An antibody at this site on DNA polymerase III subunit epsilon, from Alphaproteobacteria, faces a mixed chemical problem: exposed backbone needs hydrogen-bond partners, while nonpolar patches lie among charged side chains. Nothing here is measured, and all structures and outcomes are computed predictions.

The target sequence: MKRMWAVDVEGNGATPPEIIELGIVEMDGLRLTGRVKHWQFRPELEITPIVSRIHGITNEDVADAPPFDDVVDDILLWLEEAPIVGHNVRVELESLSKVLPGWKPAAAYDTLKVARRLLPYQEKFGLEPLGEALGLKDAASKAVGGGAAHSAPYDAAMSAILLERLLTPLSVTERDSVLMDADIINVRQGSLL

The starting antibody Fv: VH: EVQLVESGGGLVQPGGSLRLSCAASGFTVSNYAMHWVRQAPGKGLEWVAYIIGDGYIQYYADSVKGRFTISADTSKNTAYLQMNSLRAEDTAVYYCARGIVETKNTQELSLVMAYWGQGTLVTVSS VL: DIQMTQSPSSLSASVGDRVTITCRASQSIRHFLAWYQQKPGKAPKLLIYSASKLQSGVPSRFSGSRSGTDFTLTISSLQPEDFATYYCQQDDSTPFTFGQGTKVEIK

Residues are numbered sequentially along each chain, not by an antibody scheme. Each step edits the parent sequence, meaning the best design so far.

## Step 1

True or false: with heavy-chain Y50F+I57E, the antibody binds less well than the parent sequence? True, predicted binding is far worse. Heavy-chain Tyr50 loses the hydroxyl that bonds to the target's Thr33 backbone, and a charge replaces Ile57 against target Leu32 and Thr33. No reliable pose emerges, and either edit could be responsible.

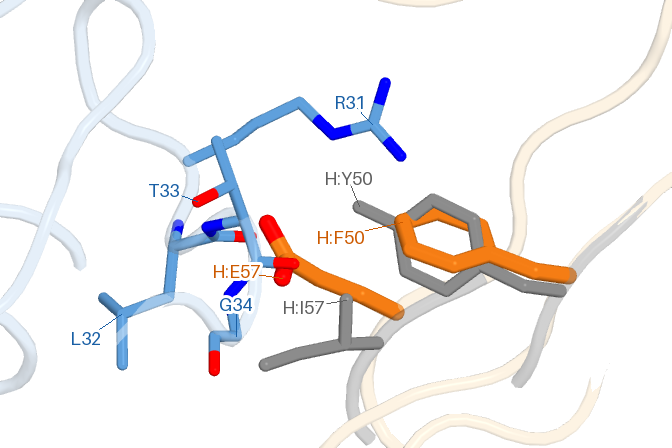
Heavy-chain Y50F+I57E, overlaid on the parent pose near target Leu32 and Thr33, with old side chains gray, new ones orange and target residues blue. Each close-up shows one of several predicted models, with close polar atoms joined by dashes; the text goes by what most predictions agree on, which may be fewer bonds.

## Step 2

Does heavy-chain L111R help, hurt, or change nothing? It hurts predicted binding badly. Leu111, in CDR-H3, rests against target Arg35, and the variant has no dependable pose. Burying a charge in place of that nonpolar contact is a likely cause.

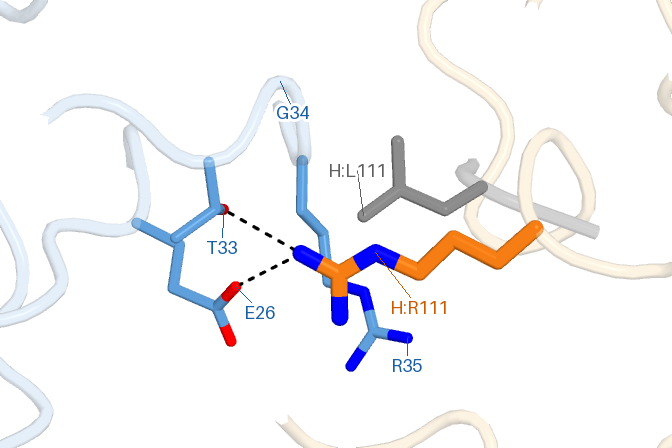
Heavy-chain L111R beside target Thr33 and Arg35.

## Step 3

True or false: heavy-chain D54V+Y56W would favor binding? False, it is predicted to disfavor it. In CDR-H2, Val54 gives up the salt bridge to target Lys142. Trp56 reaches target Lys142 and Ala143 but lacks tyrosine's hydrogen bond to Glu164. These polar losses may outweigh the new contacts.

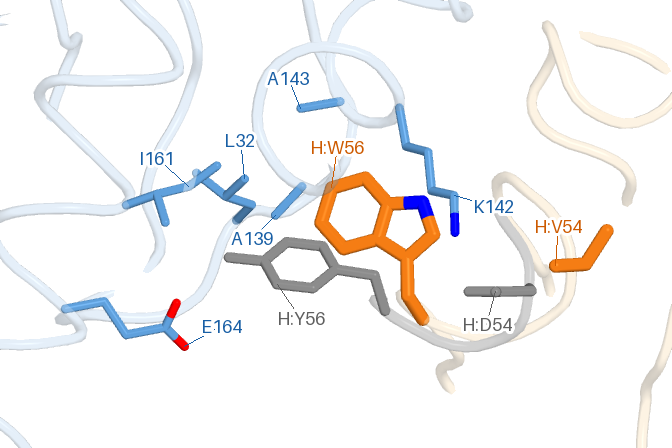
Heavy-chain D54V+Y56W near target Lys142, Ala143 and Glu164.

## Step 4

Does light-chain H31F reduce affinity? No, it raises predicted affinity, and the edit is kept. Both rings lie against target Leu77 and Trp78, so the contacts alone do not explain the gain. The less polar phenylalanine plausibly suits this hydrophobic helical patch better.

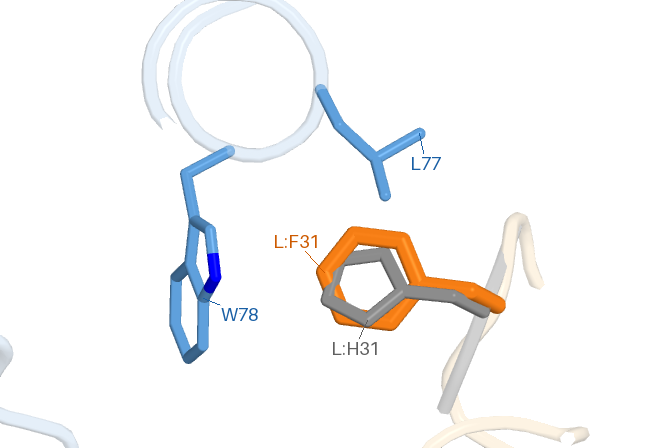
Light-chain H31F beside target Leu77 and Trp78.

## Step 5

True or false: with heavy-chain N105L+Q107I+L111G and light-chain F31W, binding falls below that of the parent sequence? True, and the predicted fall is large. Heavy-chain Asn105 and Gln107 pair with the backbone of target Gln40 and His38 in the parent sequence. Glycine removes the leucine contact with target Arg35, and tryptophan enlarges the ring facing target Trp78. The variant cannot be placed reliably, and no single edit can be blamed.

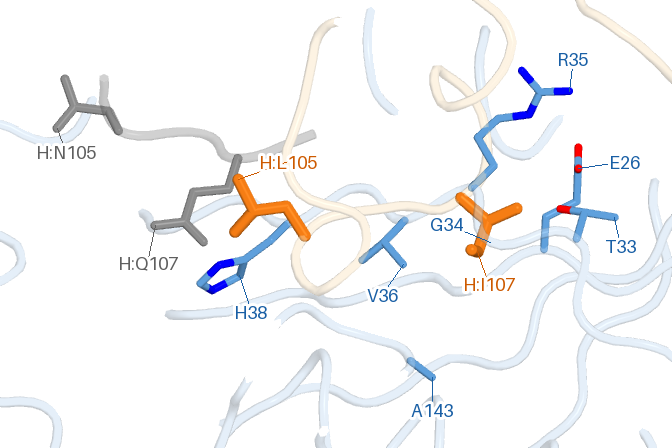
Heavy-chain N105L+Q107I, overlaid on the parent pose, with target Val36 and His38.

## Step 6

How does heavy-chain Q107Y+A114G rate: helpful, harmful, or neutral? Helpful, by prediction, and both edits carry forward. Tyr107 keeps the backbone pairing with target His38, lays its ring against Val36 and His38, and bonds to the Val144 backbone. Heavy-chain position 114 has no lasting target contact either way, which points toward the tyrosine, although an indirect effect of glycine remains possible.

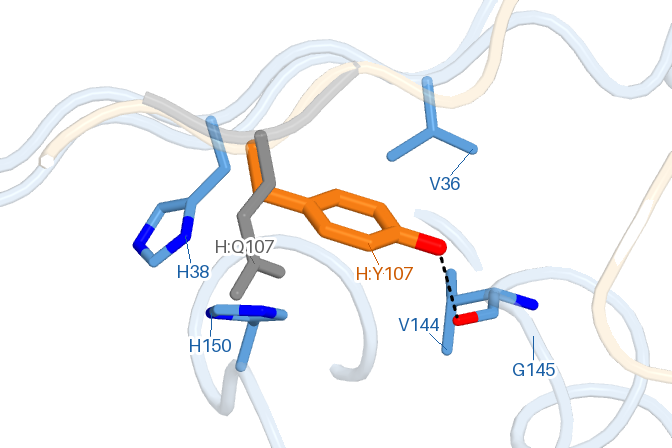
Heavy-chain Q107Y among target Val36, His38 and Val144.

## Step 7

True or false: heavy-chain Y50R+I52V with light-chain F31Y+F32R would favor binding? False, modelled binding suffers greatly, and no trustworthy pose remains. Arginines replace the tyrosine bonded to target Thr33 and the phenylalanine covering target Arg35 and Trp78. Repulsion from Arg35 is plausible, but the milder edits, facing target Gly34 and Leu77, may contribute.

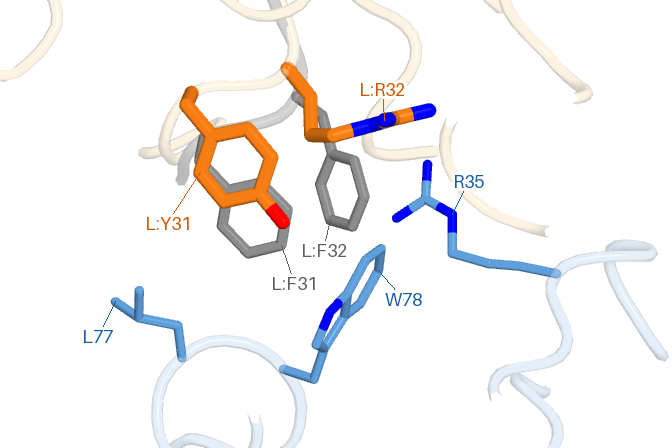
Light-chain F31Y+F32R near target Arg35, Leu77 and Trp78.

## Step 8

Does heavy-chain Y59F+T106R reduce affinity? Yes, computed affinity drops. Phe59 still lies against target Arg31 and Thr33 but has no hydroxyl for the Leu32 backbone. Arg106 loses threonine's contact with target Trp39 and only grazes Val144. Either loss could matter.

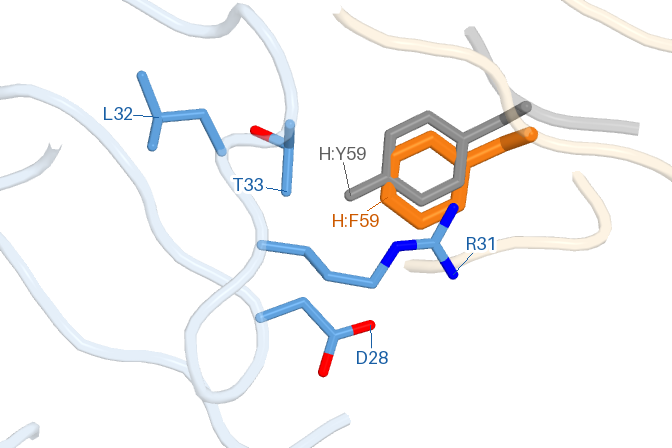
Heavy-chain Y59F beside target Arg31, Leu32 and Thr33.

## Step 9

True or false: with heavy-chain Y56H+Y107E, the antibody no longer binds as well? True, it is predicted to bind less well. His56 gives up tyrosine's contacts with target Ala139, Ile161 and Glu164. Glu107 loses the bonds to target His38 and Val144, merely brushing Val36 and Lys37. Neither seems to fill the space its tyrosine leaves.

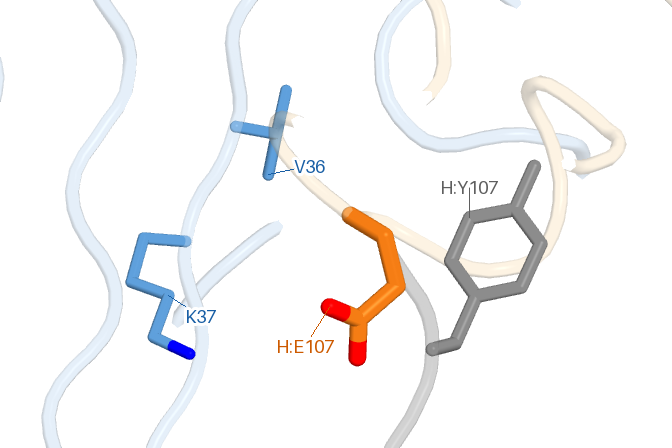
Heavy-chain Y107E near target Val36 and Lys37, with the parent overlaid on the new pose.

## Step 10

Does heavy-chain Y107N help, hurt, or change nothing? It hurts predicted binding. Asn107 hardly reaches target Val36, the bonds to target His38 and Val144 disappear, and the pose shifts. This lone edit suggests that the tyrosine side chain helps hold CDR-H3 along the target strand.

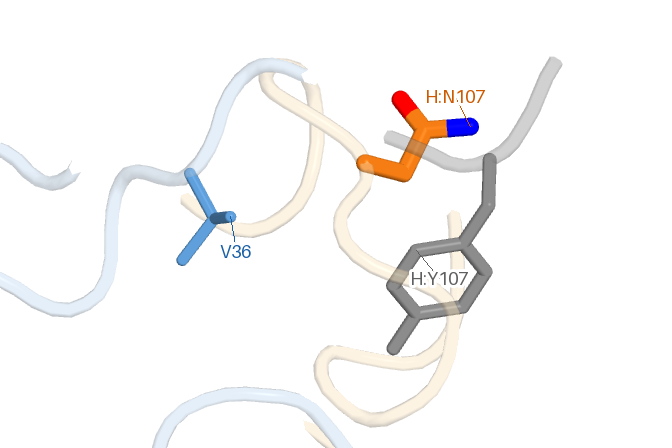
Heavy-chain Y107N near target Val36, with the parent overlaid on the new pose.

## Step 11

True or false: heavy-chain Y56V+T106S+L109Q with light-chain D92N would favor binding? True, predicted binding improves, and all four edits are kept. Heavy-chain Gln109 retains leucine's backbone pairing with target Val36, and its amide adds bonds to the backbone of Gly34, Ala143 and Gly145. Satisfying these groups may help, though no edit is isolated.

Heavy-chain Ser106 trades contact with target Trp39 for a bond to Lys37, while heavy-chain Val56 meets target Ala139 and Lys142 without the Glu164 bond. Light-chain Asn92 turns a salt bridge with target Arg3 into a hydrogen bond.

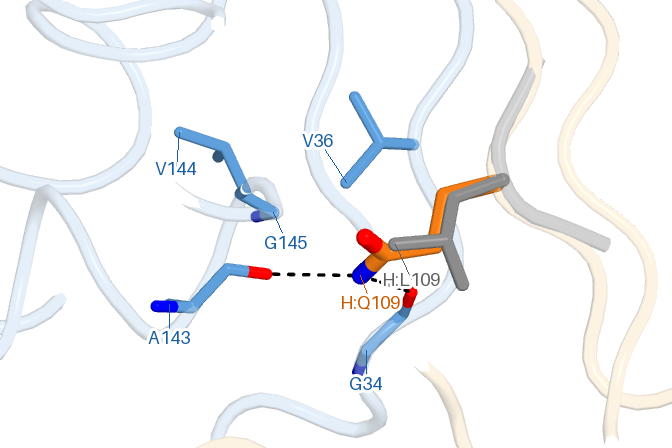
Heavy-chain L109Q among target Gly34, Val36, Ala143 and Gly145.

## Step 12

Does heavy-chain S30W+L111D reduce affinity? Yes, predicted affinity falls sharply, and the pose becomes uncertain. Tryptophan adds bulk where serine just skims target Lys142, and aspartate replaces the leucine against target Thr33 and Arg35. Even an opposite charge seems a poor substitute for packing on Arg35, though the tryptophan may share the blame.

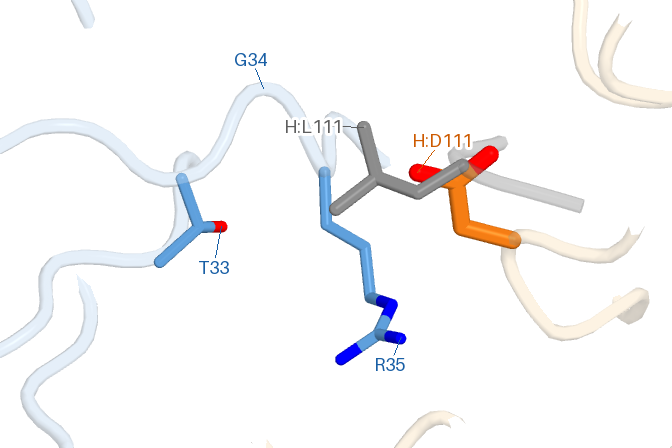
Heavy-chain L111D beside target Thr33, Gly34 and Arg35.

## Step 13

True or false: with heavy-chain I57L and light-chain R30F, binding falls short of the parent sequence? True, by a wide predicted margin. Light-chain Arg30 forms a salt bridge with target Glu80 and bonds to the Leu77 and Trp78 backbone, whereas phenylalanine only leans on Glu80. Heavy-chain Leu57 keeps target Leu32 but loses Thr33 and Ala143. Heavy-chain Tyr107 also releases target His38, suggesting that the disturbance spreads.

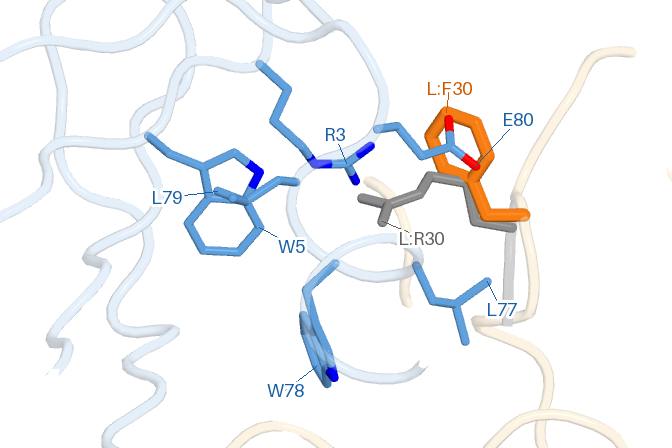
Light-chain R30F near target Leu77, Trp78 and Glu80.

## Step 14

How does heavy-chain Q58I with light-chain N92D rate: helpful, harmful, or neutral? About neutral in the prediction, so the parent sequence stays. Heavy-chain position 58 bonds to target Arg31 through its own backbone, which isoleucine preserves. Light-chain Asp92 restores the salt bridge to target Arg3, apparently worth about as much as asparagine's hydrogen bond.

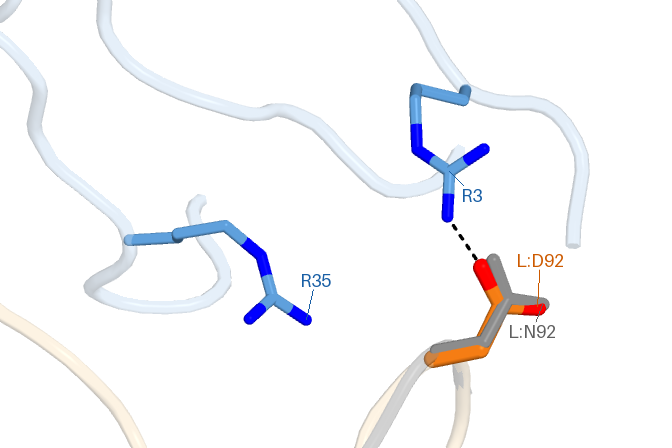
Light-chain N92D near target Arg3 and Arg35.

## Step 15

True or false: heavy-chain G53A+Y59G+Q109V with light-chain R30I would favor binding? False, it is expected to disfavor it strongly. Heavy-chain Ala53 gains packing against target Lys142, but Gly59 abandons the target's Arg31–Thr33 loop, and Val109 loses glutamine's hydrogen bonds. Light-chain Ile30 touches target Glu80 without arginine's polar bonds. These losses probably add up.

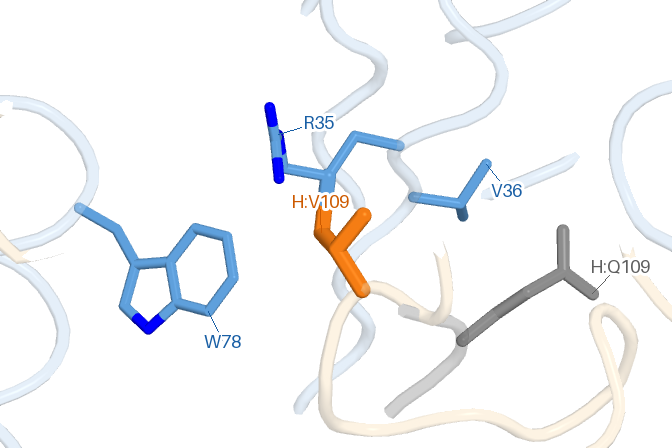
Heavy-chain Q109V near target Arg35 and Val36, with the parent overlaid on the new pose.

## Step 16

Does light-chain R30S+K53S reduce affinity? Yes, modelled affinity declines. The edits remove positive charges near target Arg3 and Lys37, and Ser30 still hydrogen-bonds to target Glu80. However, arginine's salt bridge and backbone bonds vanish, and heavy-chain Tyr107 leaves target Val36 and His38. Reduced repulsion apparently does not compensate.

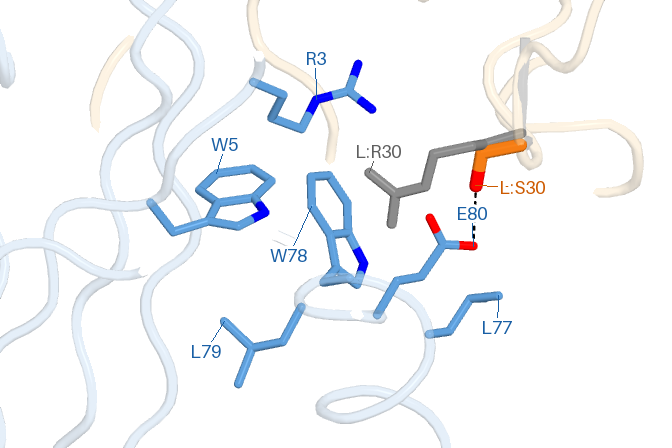
Light-chain R30S near target Arg3, Trp78 and Glu80.

## What the target favors

The best design comes from step 11 and is predicted to bind far better than the start. It carries heavy-chain Y56V+T106S+Q107Y+L109Q+A114G and light-chain H31F+D92N.

Its sequence: VH: EVQLVESGGGLVQPGGSLRLSCAASGFTVSNYAMHWVRQAPGKGLEWVAYIIGDGVIQYYADSVKGRFTISADTSKNTAYLQMNSLRAEDTAVYYCARGIVETKNSYEQSLVMGYWGQGTLVTVSS VL: DIQMTQSPSSLSASVGDRVTITCRASQSIRFFLAWYQQKPGKAPKLLIYSASKLQSGVPSRFSGSRSGTDFTLTISSLQPEDFATYYCQQDNSTPFTFGQGTKVEIK

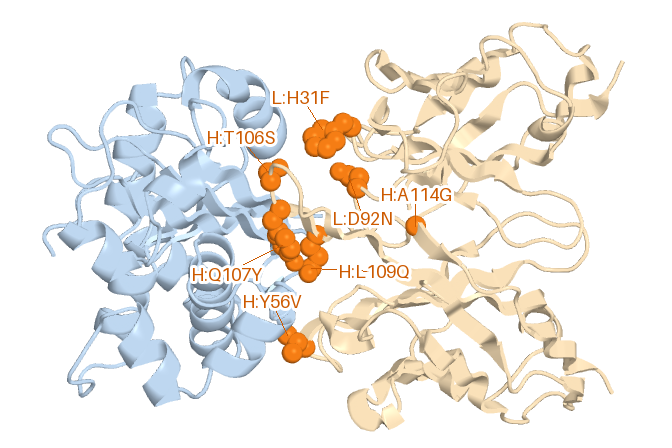
The final complex, with the target pale blue, the antibody pale orange and changed side chains as orange spheres.

The predictions favor a CDR-H3 that pairs with the target's Val36–His38 strand and reaches neighboring backbone, using a tyrosine at heavy-chain 107 and a long amide at 109, with nonpolar Leu111 against target Arg35. Heavy-chain Tyr50, Ile57 and Tyr59 supply hydroxyls and packing for the loop around target Thr33. Light-chain Phe31 and Phe32 cover the patch around target Trp78, while light-chain Arg30 engages target Glu80 and nearby backbone.

Heavy-chain 58 and light-chain 92 appear more tolerant. The predictions disfavor charge at heavy-chain 111 and a short polar residue at 107. On the evidence of combined edits, they also disfavor removing light-chain Arg30 or the hydroxyls at heavy-chain 50 and 59.